# A minibinder on the strands and loops of a VOC family protein

The surface that the binder covers on its target, a VOC family protein from Actinomycetota, is made of strands and neighbouring loops. Aromatic side chains, valines, methionines and prolines line it, with charged residues at its margins. The 65-residue binder lays two helices across this patch.

Target sequence: MLKQLTHVNVWVHDQDEALAFYTEKLGMELRDDVTVPEMGNFRWLTVGIPGNDDVALTLMTIPGAPMFEEETQEQLKSLLAKGVLGGLFFTTDDCQGTYEELKARGVEFAQEPTQQPYGLDAGFRDSSGNHIRMMQTQDAPAA

Starting binder sequence: SKRDESMFLHLAEYLIVEAETMSAEEVVEKVEAVADTFKDNPTIYRGLLALAELLKEEKEKREEQ

This is the structural model for those sequences.
Amino acid sequence: MLKQLTHVNVWVHDQDEALAFYTEKLGMELRDDVTVPEMGNFRWLTVGIPGNDDVALTLMTIPGAPMFEEETQEQLKSLLAKGVLGGLFFTTDDCQGTYEELKARGVEFAQEPTQQPYGLDAGFRDSSGNHIRMMQTQDAPAA
Amino acid sequence: SKRDESMFLHLAEYLIVEAETMSAEEVVEKVEAVADTFKDNPTIYRGLLALAELLKEEKEKREEQ
């Protein structure tokens, strides 16, 4: 049986911009940042939520050969540029407060905090245009 | 560490795919050069050296055919 999801991959246009977004704007922590010159400067770049070591995001540029043929790589880059990729969901104890903090840090929200049947949620995009949502559940602690 | 193991597995997968187009000598040279980046990380370094030997053996068996 599967035991644990350890890494979720996020395609990004630029790893430096993505690192700055996920750490400086979202408050995630850098976990690994290793560049391997002999693999075409492949950069293993991971970030995670402080205090939660269960899962990390791999922030990766879309590779070419031998991983993807040129046509496939270009198709993925085109889809990323259209802003149709992503799908990260985070929880928060304070959706409104987090929204205000992230907006002050320069995050552009496509959806301000909105009451839904399952809780209060908001949506934004990362530095590459990937969709990200955050949600405060109905049972979040009162401040 | 689990993070080191995850990084090693990702590197290994990439190198295994890349190795399909290489000779046994080229594979060893490439993987050992990659391992040098990790000389201060015994988990990854030793794993990559072991990978170099396994890939070399696999390619030498193919050449016997």
């Amino acid at each position: 049986m599967l035991k644990q999801l350890t890494h979720v991959n996020v395609w990004v246009h630029d790893q430096d911009e993505a690192l700055a977004f996920y750490t400086e704007k979202l408050g995630m922590e850098l976990r690994d940042d290793v560049t391997v010159p002999e693999m075409g400067n492949f950069r293993w770049l991971t970030v995670g939520i402080p205090g939660n070591d269960d899962v990390a995001l791999t922030l990766m540029t879309i590779p070419g050969a031998p991983m993807f043929e040129e046509e496939t790589q270009e198709q993925l880059k085109s889809l990323l540029a259209k802003g149709v990729l992503g799908g990260l969901f985070f929880t928060t104890d304070d959706c409104q407060g987090t929204y205000e903090e992230l907006k002050a840090r320069g995050v552009e929200f496509a959806q301000e905090p909105t009451q839904q049947p399952y809780g209060l949620d908001a949506g934004f995009r990362d530095s590459s245009g990937n969709h990200i949502r955050m949600m405060q559940t109905q049972d979040a602690p009162a401040a | 560490s689990k993070r080191d193991e995850s990084m090693f597995l990702h590197l290994a997968e990439y190198l295994i795919v890349e190795a399909e187009t290489m000779s046994a000598e080229e594979v060893v040279e490439k993987v050992e050069a990659v391992a040098d980046t990790f000389k201060d990380n015994p988990t990854i370094y030793r794993g990559l050296l072991a990978l170099a030997e396994l890939l070399k053996e696999e390619k030498e068996k193919r050449e016997e055919q």

All structures and binding outcomes here are computational estimates, and none has been measured. Each design is made from, and compared with, the best one so far, called the reference. Mutations always refer to the binder.

## Helix 1 and the aromatic strand surface

Y14->F, in helix 1, leaves predicted affinity about the same. Phenylalanine keeps tyrosine's contacts with target M39 and M67 and also reaches P63, so the hydroxyl appears dispensable. The starting design remains the reference.

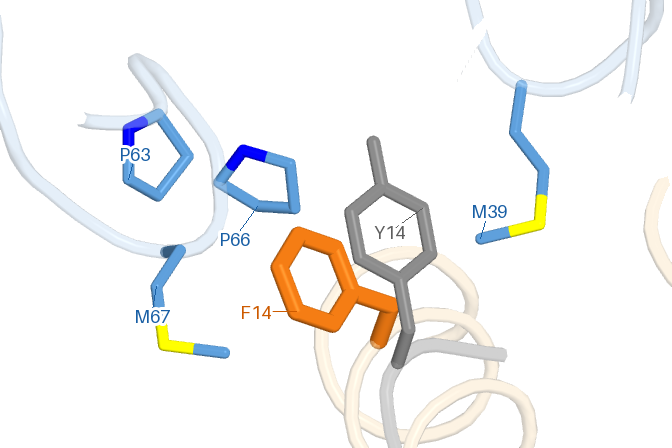
Y14->F beside target M39, P63, P66 and M67, with the old side chain gray, the new one orange and target residues blue. Dashes in these pictures mark polar contacts in a single prediction; the description keeps to bonds found in a majority of the models.

With H10->T, the modelled interface improves, and this design becomes the reference. Histidine lies against target F42, W44 and M60, whereas threonine touches only W44. Lost contacts hardly explain a gain, but a smaller residue may let the helix settle more comfortably.

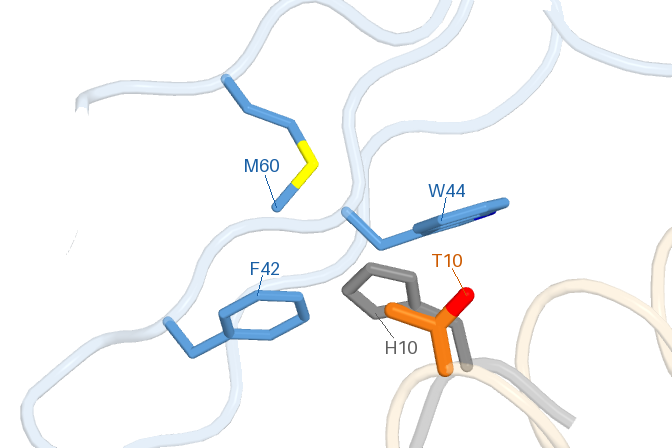
H10->T near target F42, W44 and M60.

## Contacts around the rim

R3->V/K30->R sharply decreases predicted affinity and is dropped. In the reference, R3 of helix 1 rests on target R31 despite their like charges, and K30 of helix 2 hydrogen-bonds to the backbone of target E38. The variant cannot be placed reliably, and the two effects cannot be separated.

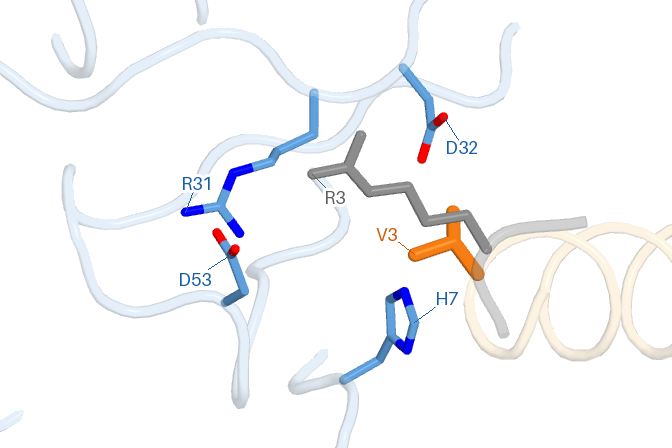
R3->V near target H7, R31, D32 and D53.

E18->Y makes little difference to the modelled interaction and is not kept. Both side chains lie against target P66. Aromatic rings often stack well on proline, but this one finds no additional partner.

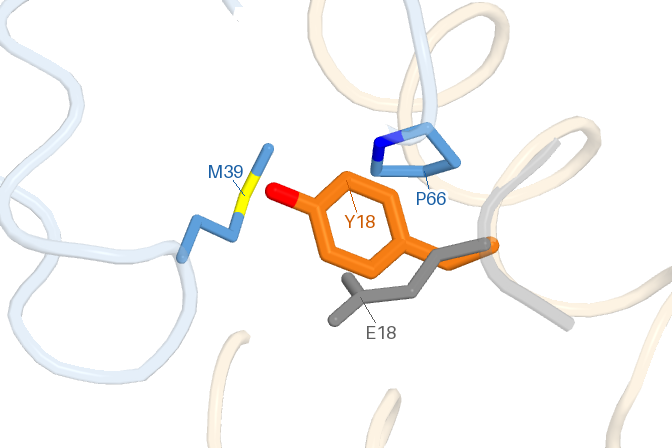
E18->Y near target M39 and P66.

Predicted affinity also holds steady with V17->M/A33->K, so the reference stands. Methionine covers target P66 and M67 as valine does, while binder E18 loses touch with P66. Lysine, like alanine, rests against target E38, without forming a salt bridge.

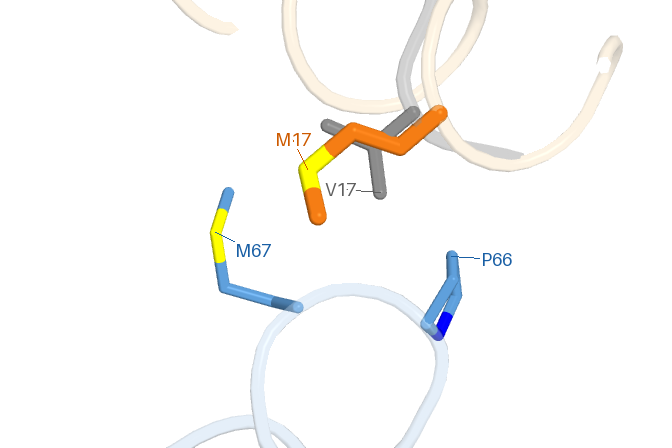
V17->M beside target P66 and M67.

## The hydrophobic centre and its adjoining loops

T10->I is expected to reduce affinity, and threonine stays. Isoleucine adds target F42 to the W44 contact, but binder S6 loses its hold on W44. Since histidine also fares worse than threonine, extra bulk here may keep the helix off the strands.

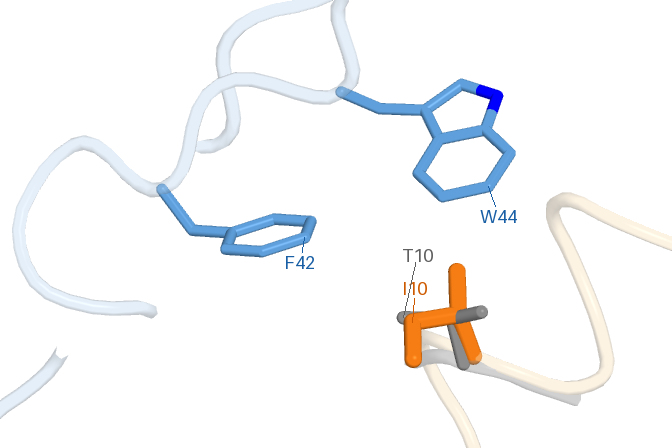
T10->I beside target F42 and W44.

The modelled interface deteriorates severely with V34->R, which is rejected. This helix 2 valine nestles against target V36 and M39, and the arginine variant has no dependable placement. A long, charged side chain probably cannot fit that nonpolar site.

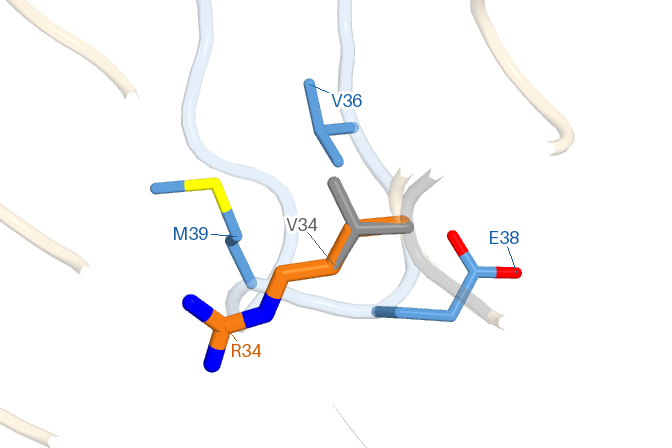
V34->R near target V36, E38 and M39.

S6->A/Y14->R increases predicted affinity and becomes the reference. Alanine gives up serine's hydrogen bond to target H7 but still touches H7 and W44. Arginine keeps tyrosine's current contacts with target M39, F42, P63 and M67, though not M60, and binder T10 now reaches F42. Arginine's aliphatic stem may pack while its charge stays solvated, but neither mutation can be credited alone.

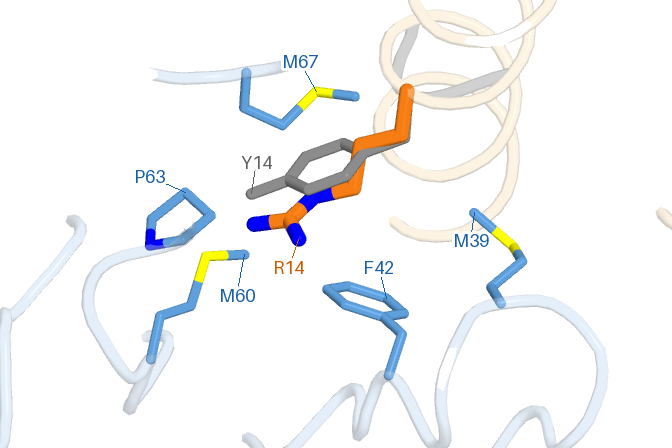
Y14->R among target M39, F42, M60, P63 and M67.

For R14->E/L15->Y, the modelled interaction gets much weaker, and the pair is discarded. It replaces both the broadly packed arginine and a leucine that touches target M39, and no trustworthy complex emerges. Glutamate may bring charge too near the nonpolar surface, or tyrosine may crowd M39.

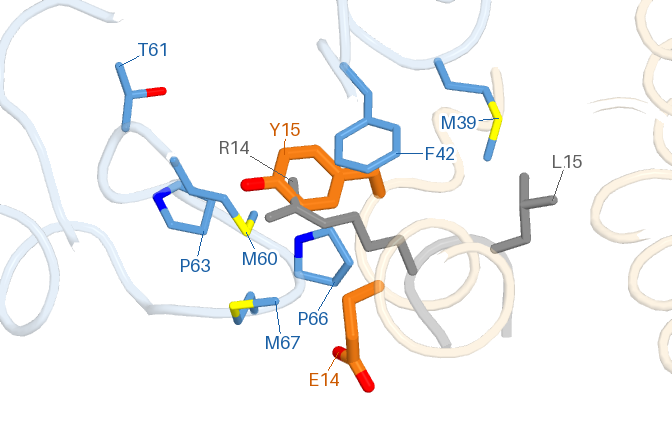
R14->E/L15->Y near target M39, F42, M60, P63 and M67.

## The acidic edges and the strands between them

T37->R, in helix 2, is expected to enhance affinity and is carried forward. Threonine only grazes the target from V34 to E38, whereas arginine lies against P37 and E38 and forms a salt bridge with E38. That pairing plausibly outweighs the loss of binder K30's backbone hydrogen bond and A33's packing, both with E38.

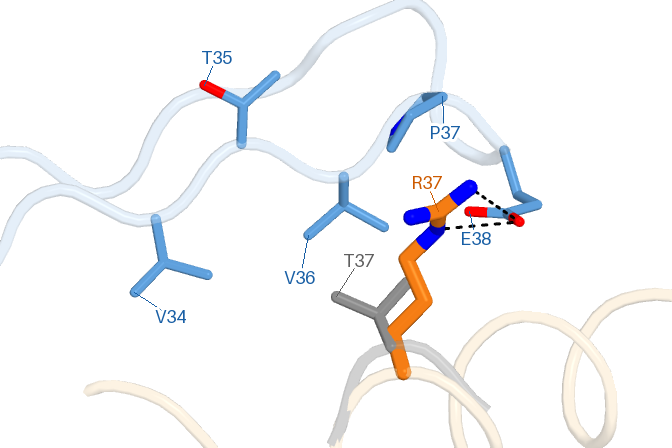
T37->R beside target V34, T35, V36, P37 and E38.

Predicted affinity falls steeply with R3->N/R37->L, so both arginines stay. In this reference, R3 forms a salt bridge with target D32 and hydrogen-bonds to the R31 backbone; asparagine bonds to target H7 instead. Leucine trades target P37 and E38 for V36. Other contacts shift too, with binder L11 and R14 leaving target M39. Losing both salt bridges is a likely cause, though their shares are unknown.

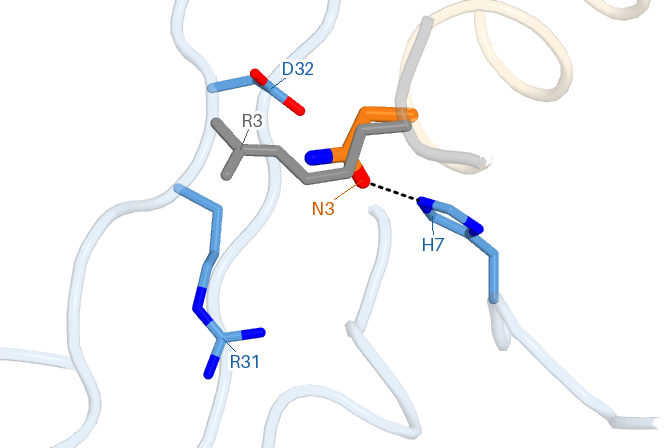
R3->N near target H7, R31 and D32.

M7->L leaves the modelled interface about as good as before and is not adopted. Leucine covers target V34 and W44 just as methionine does, suggesting that either hydrophobic shape serves. Binder A6 loses contact with target H7, and R14 with P63, at no evident cost.

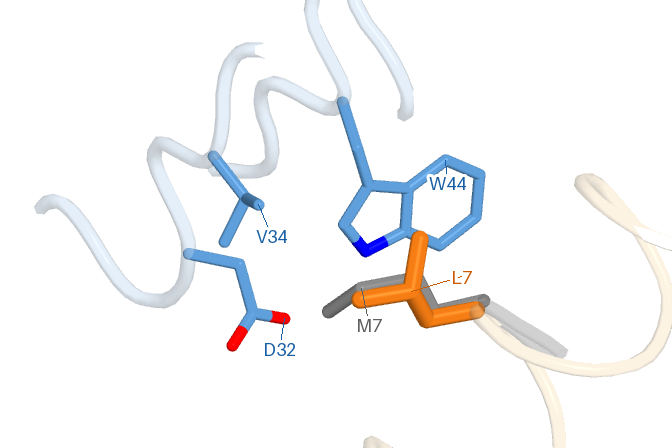
M7->L near target D32, V34 and W44.

R3->L weakens the modelled interaction, and the reference is unchanged. Leucine touches target H7 but can supply neither the D32 salt bridge nor the hydrogen bond to the R31 backbone. This single mutation supports the inference that arginine's polar contacts matter here.

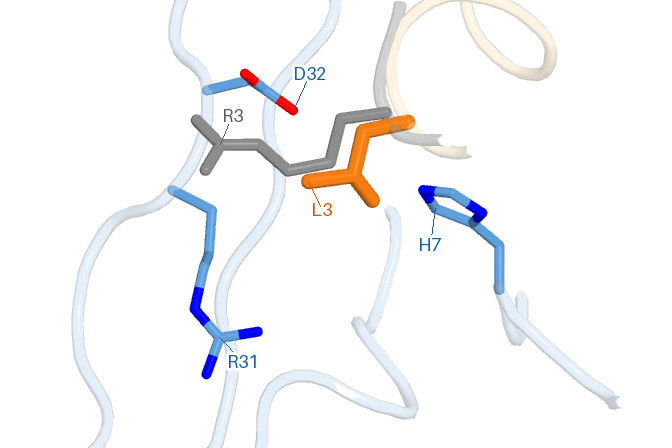
R3->L near target H7, R31 and D32.

## The methionine loops and the binder's nonpolar face

With E18->M/K30->L, predicted affinity increases, making this the reference. Glutamate touches target P66 and M67, while methionine lies against P66 and M39. Leucine settles against target E38, which lysine only brushes. Replacing charges with nonpolar packing may suit these loops, although the gain belongs to the pair.

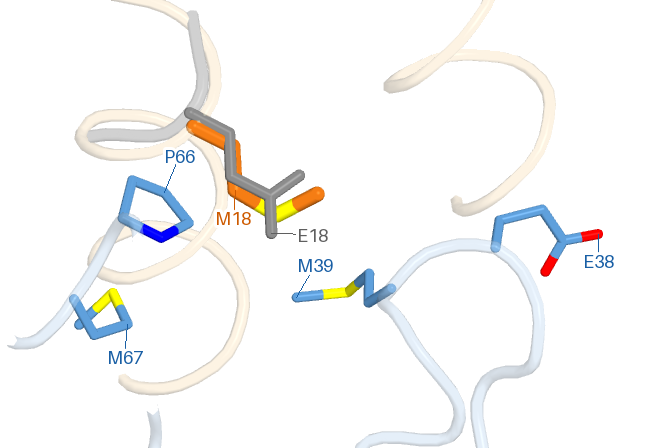
E18->M near target E38, M39, P66 and M67.

A6->L/L15->D is expected to reduce affinity greatly and is set aside. Alanine sits against target H7 and W44, and L15 against target M39; the variant's position on the target is uncertain. Crowding at position 6 or a carboxylate beside methionine could each be responsible.

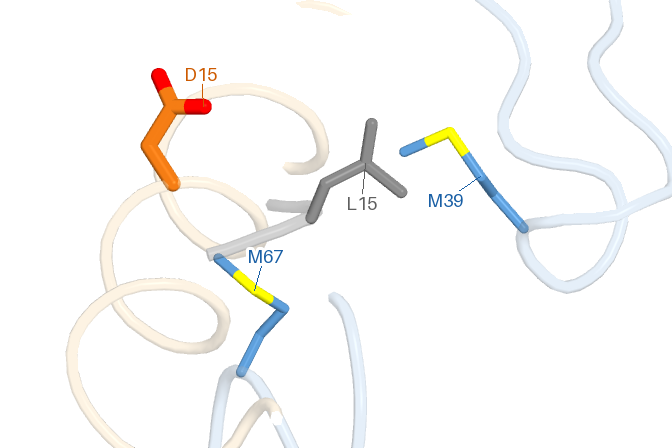
L15->D, laid onto the earlier design's pose, near target M39 and M67.

The modelled interface deteriorates markedly with R14->F/F38->H, which is not retained. Phenylalanine at 14 keeps all of arginine's partners, but histidine only skims target V34 and V36, which binder F38 packs against. Binder R37 also loses its packing on target E38. Because phenylalanine earlier matches tyrosine at 14, suspicion falls on the more polar ring at 38, though losing arginine may contribute.

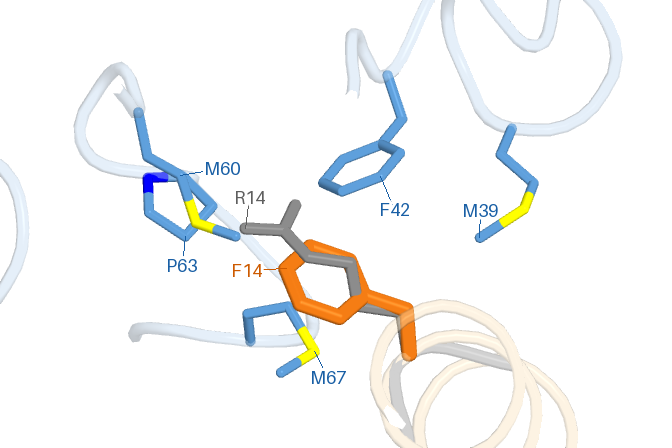
R14->F among target M39, F42, M60, P63 and M67.

M7->V/L11->T makes the modelled interaction far weaker and is rejected. M7 spans target D32, V34 and W44, and L11 meets target M39 and F42. No reliable complex is obtained, but the shorter, beta-branched replacements may underfill the centre or destabilise the helix.

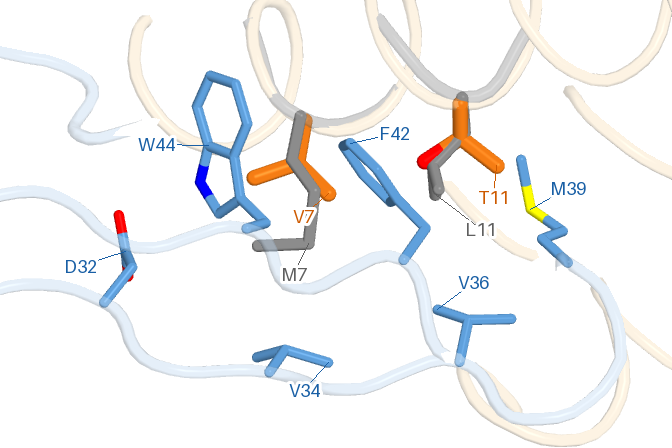
M7->V/L11->T, laid onto the earlier design's pose, near target V34, V36, M39, F42 and W44.

## What the target asks of a binder

The best design carries S6->A/H10->T/Y14->R/E18->M/K30->L/T37->R. Its interface is confidently modelled, and its predicted affinity is far above that of the starting design.

Final binder sequence: SKRDEAMFLTLAERLIVMAETMSAEEVVELVEAVADRFKDNPTIYRGLLALAELLKEEKEKREEQ

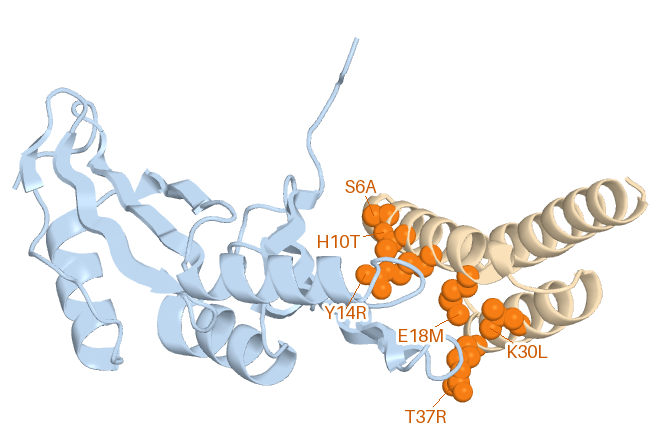
The final complex, with the target pale blue, the binder pale orange and side chains that differ from the start as orange spheres.

The predictions favor a nonpolar centre flanked by salt bridges. Binder R3 pairs with target D32 and binder R37 with target E38, and single mutations support arginine at each. Between them, helix 1 covers target V34, M39, F42 and W44 with methionine or leucine at 7, a small threonine at 10 and leucines at 11 and 15. Helix 2 presents valine at 34 and phenylalanine at 38 to the patch around target V36.

Alanine at 6 with arginine at 14, and methionine at 18 with leucine at 30, are favored as pairs. Positions 17 and 33 appear tolerant.

The predictions argue against larger side chains at 10, arginine at 34 and loss of the arginine at 3. Less certainly, since the evidence comes from paired mutations, they discourage acids at 14 or 15, bulk at 6 or 15, shorter side chains at 7 and 11, and a polar ring at 38.